# Fitting a helical binder to a surface of mixed charge

How do you bind a surface where acidic, basic and greasy side chains sit close together? A charge that suits one neighbour may repel the next, and a hydrophobic group may cover a polar atom that would rather stay in water. This is the problem posed by a site on ribosomal protein S18-alanine N-acetyltransferase from Anaerolineae.

The target sequence: MTQPIPFKIIPLTIEDLPAAAAIETAAYATHPPQRDYQRELNSDLAHYLALRVLFTTLYDSPSDSSLAKLVGVAGFWLLADEIHVVTIAVEPHWKGLGLGEWLFIALLEAGQAAGGQIATLEVRPSNRSALSLYRKYGFEETGRRKAYYPDNEDALILTTPPLADPAYQAFLAAQKIELRQKLSKIEIDQFL

The starting design, a 64-residue minibinder: MDDYTFRFFFERILRLLERYLKKNGYPVEVDYDFKDKEGLREYLKRILPPDIFELFDKILDRFE

Modelled complex:
Amino acid sequence: MTQPIPFKIIPLTIEDLPAAAAIETAAYATHPPQRDYQRELNSDLAHYLALRVLFTTLYDSPSDSSLAKLVGVAGFWLLADEIHVVTIAVEPHWKGLGLGEWLFIALLEAGQAAGGQIATLEVRPSNRSALSLYRKYGFEETGRRKAYYPDNEDALILTTPPLADPAYQAFLAAQKIELRQKLSKIEIDQFL
Amino acid sequence: MDDYTFRFFFERILRLLERYLKKNGYPVEVDYDFKDKEGLREYLKRILPPDIFELFDKILDRFE
């Protein structure tokens, strides 16, 4: 039995862009990206996902999606068979609830559905929380770029095993079940 | 004007290039000093076999 959760993941819209930029600035506080969403969205390589909170149960408005609030953004570029993860960001007020993982799994699934066979990314060695998440999801170091970031920090290059591997798919499925149960217990009224 | 998006795209192309060169047994020697998409296209055309270049050429056409 799949329990409903008050969160929805859909494609990011042009109307979302100011909020998406604000979320990234807040989430990456020390090192916010200088991202041109409009230029990326004009390309057919970039795919962005919006994580929205659905407050409709509070306002007795069952079909009014205008009450949905953007609280997370994720993005990837699909290059040949590779999912290049661009960002995973959750608004700081909503962090610590598993939403980042939920959004990350959705990114991997969307990338795989679009033809991606592996996922890869760059990450600062100093970003311990991101490293922990990526390693949990089977990303392993496959390279390193010296002085990659503007402040001369190196980038670690992390890559998944083949996403179609049955063991990997079973792992993702198990994580989704756990996260959905956790997310179904969140009382969103506390975040109004 | 927005160098961040182009540099991000550029780095992704270089990583894809390195992977395909290694997979196909070609020597890997990549020059980072490209200033725009057309310079990168000309470089790739010079160093890649035609079938591999065609893959990258299509990717470059998808980036605005």

All structures and effects described here are model-based predictions, and none has been tested experimentally.

The binder meets the target with helices 1 and 3. Each step makes one or more replacements in the running best, initially the starting design, and is judged against it. Replacements are always in the binder, and target residues are identified as such.

## The contact face of helix 1

Q: Does E11K leave binding intact?

A: No, it is predicted to impair binding, so E11 stays. This helix 1 glutamate forms a salt bridge with target R145 and rests against target Y148. With lysine there, the binder cannot be placed reliably. A likely reason is that attraction to the arginine turns into repulsion.

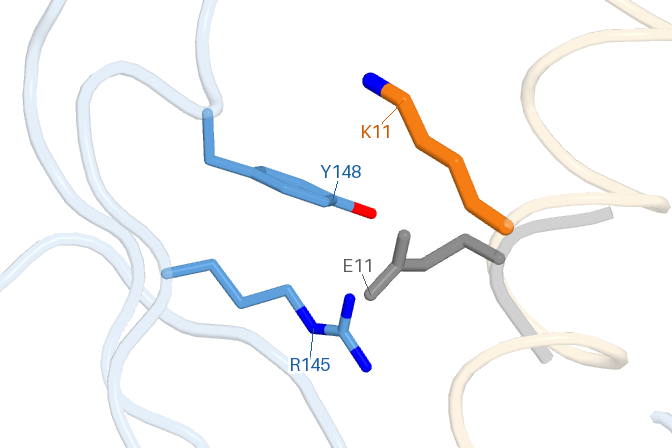
E11K beside target R145 and Y148, with the old side chain in gray, the new one in orange and target residues in blue. Only one of the repeated predictions is pictured each time, with dashes for its possible hydrogen bonds; the discussion ignores those that don't recur across predictions.

Q: If F8V/E64N were made, would you call the result a stronger or weaker binder?

A: Stronger, by prediction, and it becomes the running best. F8 in helix 1 lies against target W77 and V86, whereas the smaller valine only grazes target Y148. Residue 64, at the binder's tail, brushes target R39 either way.

Elsewhere, binder Y4 trades target Q34 for P150, and binder R7 gains hydrogen bonds to the backbone of target K146 and A147. Binder T5 and F9 lose contact with target R39 and L45, respectively. The helix may be settling into a better position, but neither replacement can be credited alone.

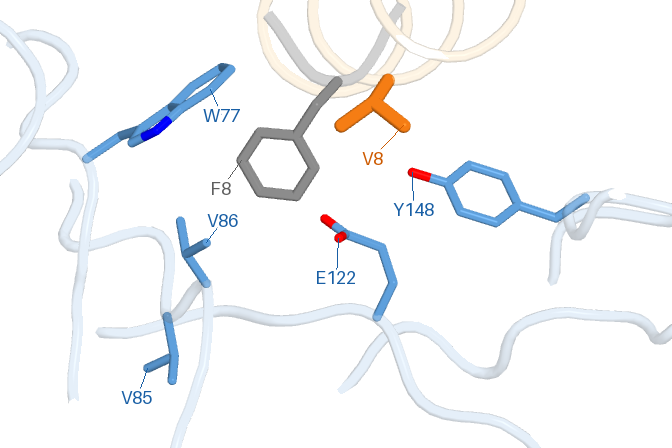
F8V with target W77, V86 and Y148.

Q: If E11D went into the binder, would the complex be more or less stable?

A: More stable in the model, and D11 is carried forward. Aspartate keeps the salt bridge to target R145 and the packing against target R145 and Y148. Hydrogen bonds from binder R7 to target K146 and from binder R15 to target H84 disappear. The shorter acid may hold its charge in place with less flexibility, though the contacts themselves do not explain the gain.

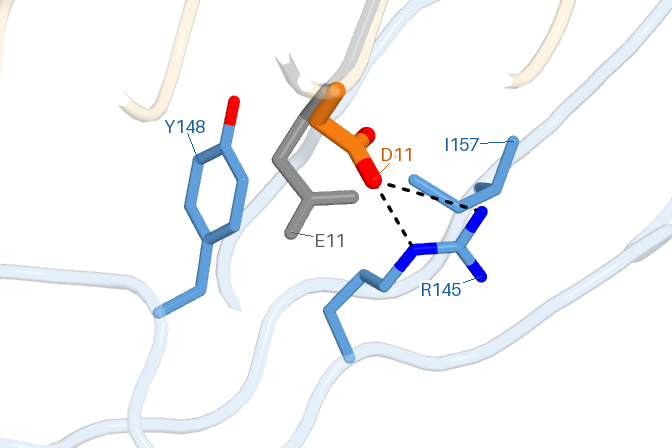
E11D with target R145, Y148 and I157.

Q: Real talk, is R15M/R19H bad news for binding?

A: Yes, predicted binding suffers badly, and both arginines stay. In helix 1, R15 pairs with target E122, hydrogen-bonds to target T120 and leans on target I157, despite the like charge of target R145 nearby. R19 forms salt bridges with target D81 and E82 and touches target I118. The variant has no dependable bound position. Methionine and a mostly neutral histidine probably leave those acids without partners, though the cost cannot be divided between them.

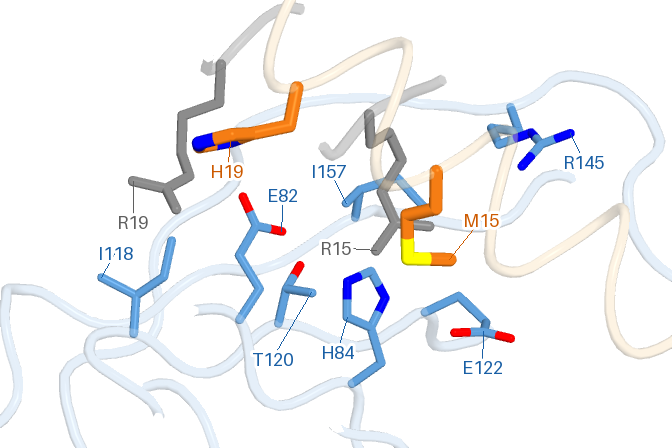
R15M/R19H with target E82, I118, T120, E122 and R145.

Q: Does Y4F/D11V leave binding intact?

A: No, it severely impairs modelled binding and is dropped. Y4, near the start of helix 1, sits against target Y149 and P150, while D11 pairs with target R145. After the change, the model finds no convincing arrangement. Losing the acid is a plausible cause, in line with E11K, but this step cannot separate that from losing the tyrosine hydroxyl.

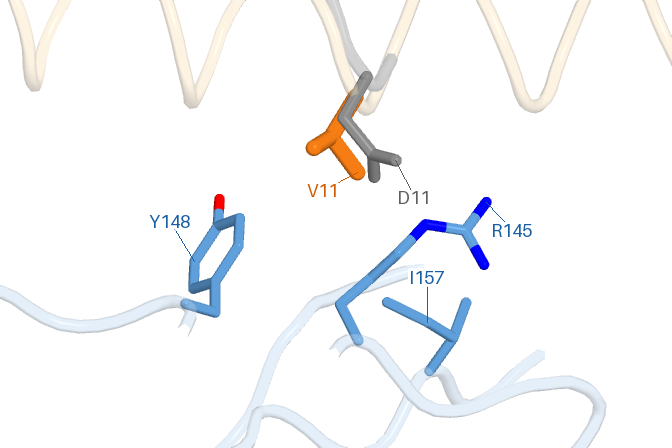
D11V with target R145, Y148 and I157.

## Helix 3 and the middle of helix 1

Q: Would R62G make a stronger or weaker binder?

A: Neither; predicted binding is comparable, and the running best keeps R62. This helix 3 arginine lies along target D44 and L45 and hydrogen-bonds to the D44 backbone. Glycine gives up those contacts but bonds to target S43 through its own backbone, while binder R7 loses its bond to target A147. The long side chain appears to add little overall.

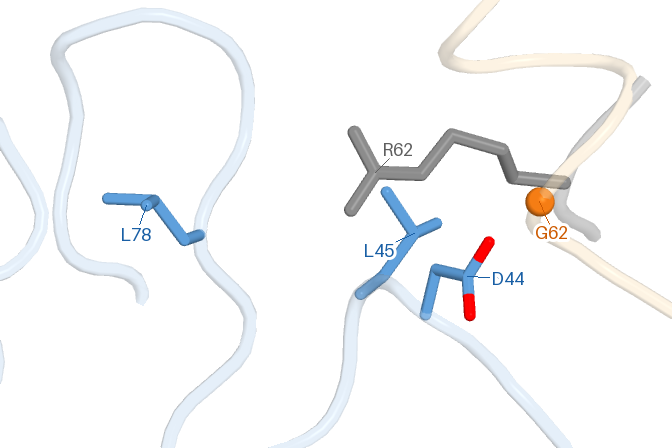
R62G with target D44, L45 and L78.

Q: With R12G, would the complex be more or less stable?

A: Less stable, the model says, so R12 remains. From the middle of helix 1, it packs against target W77 and H84 and forms a salt bridge with target E122. Glycine hardly reaches target L79 and H84. The start of the helix also changes partners, with binder Y4 moving from target Y149 and P150 to target P33 and Q34. The arginine's charge and reach may both help to seat the helix.

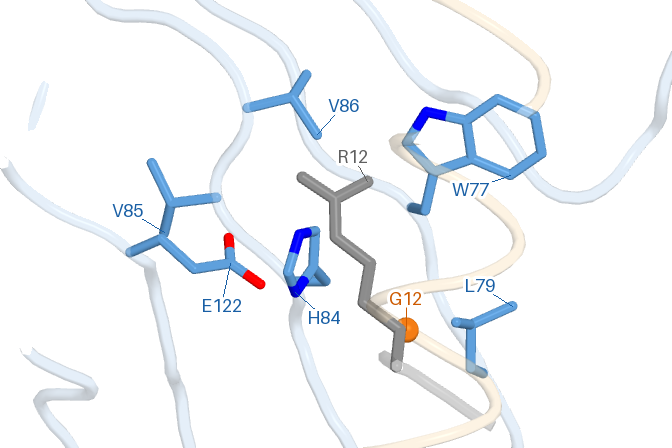
R12G with target W77, L79, H84 and E122.

Q: Is F9A/R62G bad news for binding?

A: Yes, binding is expected to suffer, and the pair is set aside. In helix 1, A9 still touches target W77 as F9 does, and G62 again bonds to target S43. Binder Y20 gains contact with target A80, but binder R7 and R15 lose hydrogen bonds to target A147 and T120, respectively. Since R62G alone is neutral in this same design, suspicion falls on F9A, whose methyl group fills far less space than an aromatic ring.

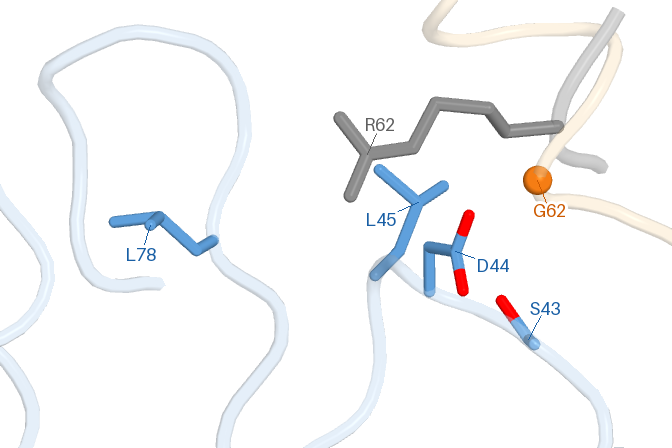
R62G with target S43, D44, L45 and L78.

Q: Does L16K leave binding intact?

A: No, predicted binding falls sharply, and L16 is retained. This helix 1 leucine nestles against target L79, A80 and E82, while the lysine variant has no well-defined placement. Nearby acids might seem to invite a positive charge, but the position appears to need nonpolar packing. Burying a lysine is costly unless its tip reaches a partner.

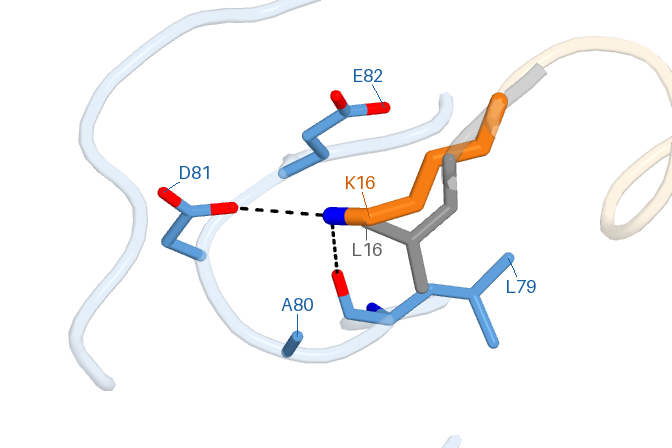
L16K with target L79, A80, D81 and E82.

Q: Would you call the I52M variant a stronger or weaker binder?

A: Stronger, as computed, and it becomes the running best. Neither side chain at this helix 3 position makes lasting contact with the target, and binder R7 loses its bond to target A147. The contacts do not explain the improvement, although a flexible methionine could alter packing within the binder.

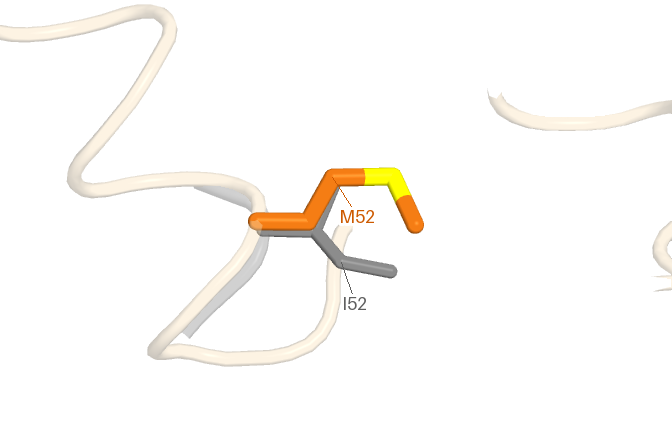
I52M, with no target residue close enough to be drawn.

Q: If R62G/F63I went in, would the complex be more or less stable?

A: More stable by prediction, and both replacements are kept. At the end of helix 3, G62 preserves a backbone hydrogen bond to target S43 while shedding contact with target D44 and L45. F63 rests on target W77, whereas isoleucine only skims target L45 and W77.

In helix 1, R12 shifts its packing from target W77 to E122, and Y20 gains target A80. Less bulk on helix 3 may let helix 1 sit better. The earlier neutral result for R62G hints at a role for F63I, but that replacement is not tested alone.

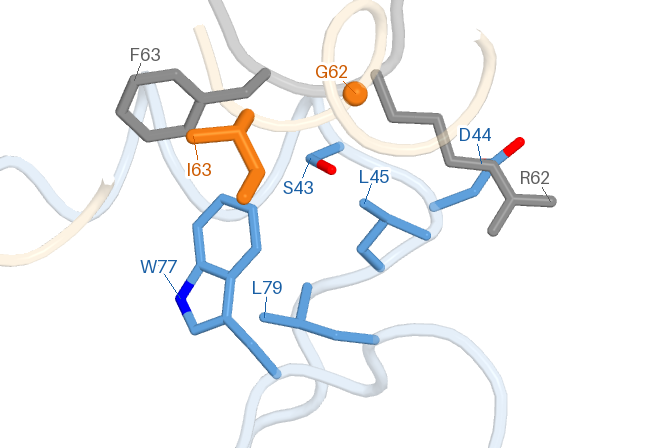
R62G/F63I with target S43, D44, L45 and W77.

Q: Frankly, is D2T/I63V bad news for binding?

A: Yes, modelled binding suffers, and the running best stands. Position 2, in the binder's opening loop, has no persistent target contact before or after. At position 63, valine keeps a faint touch on target L45 but no longer reaches target W77. It may be too short, although an indirect effect of D2T cannot be excluded.

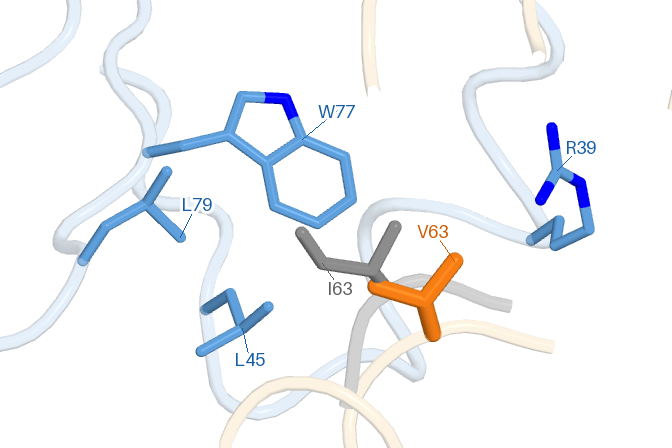
I63V with target R39, L45, W77 and L79.

## Helix 1 from centre to ends

Q: Does L16K/R19S leave binding intact?

A: No, it greatly impairs predicted binding and is discarded. The step removes both the leucine that fits against target L79, A80 and E82 and the arginine that pairs with target D81 and E82. No trustworthy bound arrangement emerges. L16K is already very damaging alone, so this says little about R19S except that it offers no rescue.

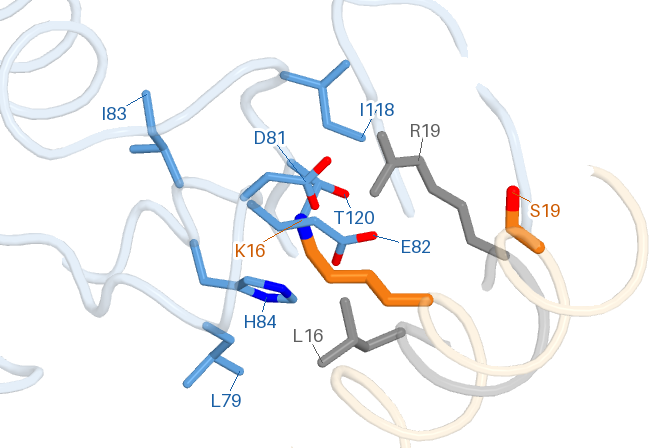
L16K/R19S laid onto the earlier design's pose, with target L79, D81, E82 and I118.

Q: Would R12M give a stronger or weaker binder?

A: Much weaker in the model, so the arginine stays. R12 contacts target H84 and forms a salt bridge with target E122. Methionine lies against target L79 and H84 but cannot pair with the acid. Binder K23 also loses its salt bridge to target D81, and binder R15 now presses on the like-charged target R145. Together with R12G, this suggests that position 12 needs positive charge and that nonpolar bulk is no substitute.

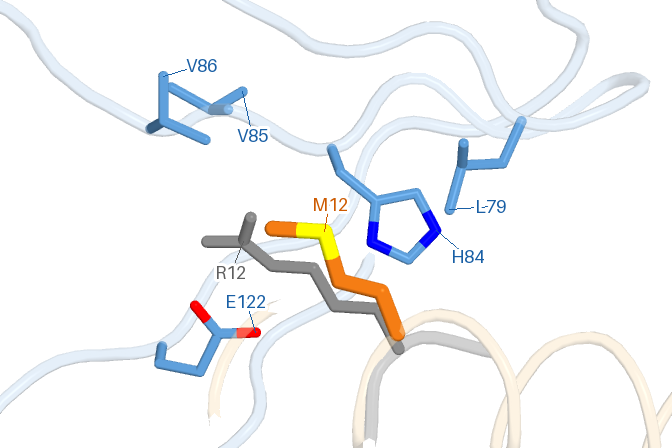
R12M with target L79, H84, V86 and E122.

Q: With D3S/N24A, would the complex be more or less stable?

A: About equally stable, as computed, and the pair is not adopted. These positions lie at opposite ends of helix 1, and neither engages the target consistently before or after. That probably explains their tolerance.

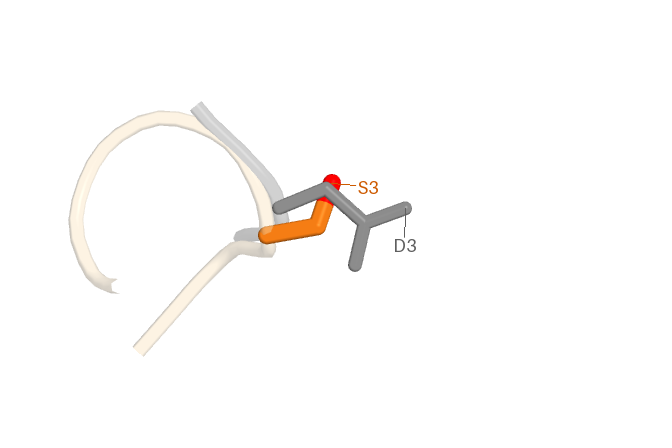
D3S, with no target residue near enough to be drawn.

Q: Is Y4F bad news for binding?

A: No, the prediction is neutral news, and Y4 stays. Phenylalanine keeps the ring's contacts with target Y149 and P150 and adds target Y148, so the hydroxyl appears dispensable. This also points to D11V as the likely cause of the large loss with Y4F/D11V, although the surrounding design has since changed.

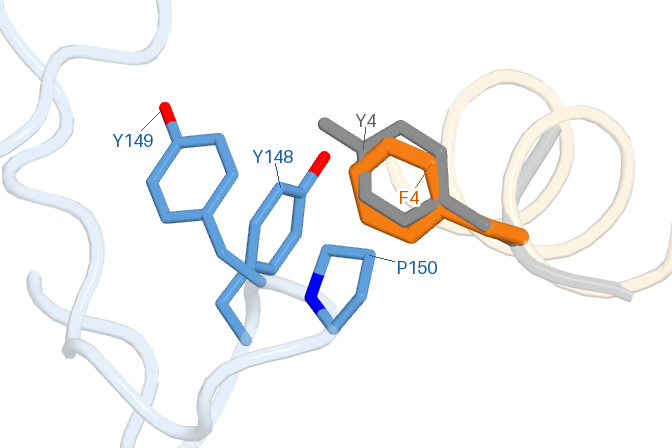
Y4F with target Y148, Y149 and P150.

## The interface as a whole

The overall best design carries F8V/E11D/I52M/R62G/F63I/E64N. It is predicted to bind far better than the starting design, and its interface is modelled with confidence.

Its sequence: MDDYTFRVFFDRILRLLERYLKKNGYPVEVDYDFKDKEGLREYLKRILPPDMFELFDKILDGIN

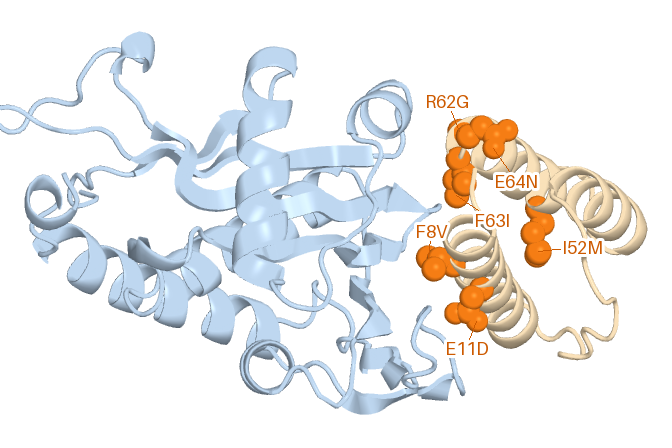
The whole final complex, with the target in pale blue, the binder in pale orange and side chains that differ from the start as orange spheres.

## What this target wants from a binder

The predictions favor a helix 1 that answers the target's charges locally. Position 11 suits an acid facing target R145, with aspartate preferred to glutamate. Position 12 suits an arginine facing target E122. Binder R15 and R19 also meet acids, target E122 and target D81 and E82 respectively, though the evidence for keeping them comes from combined replacements. Among these charges, position 16 favors leucine against target L79 and A80.

Around that core, either tyrosine or phenylalanine serves at position 4, and phenylalanine appears worth keeping at position 9. Binder Y20 and K23 engage target D81, and binder L55 and I59 cover the patch around target A80, but these positions are untested. Bigger is not always better, since V8, G62 and I63 all arrive in favorable pairs, and M52 helps without any steady target contact.

The models argue against reversing or removing the charge at position 11, neutralizing position 12, giving up R15 and R19 together, or putting lysine at position 16. Trimming position 63 to valine may also go too far. Above all, they favor a helix with an opposite charge for each of the target's central charges and a nonpolar side chain where the packing is close.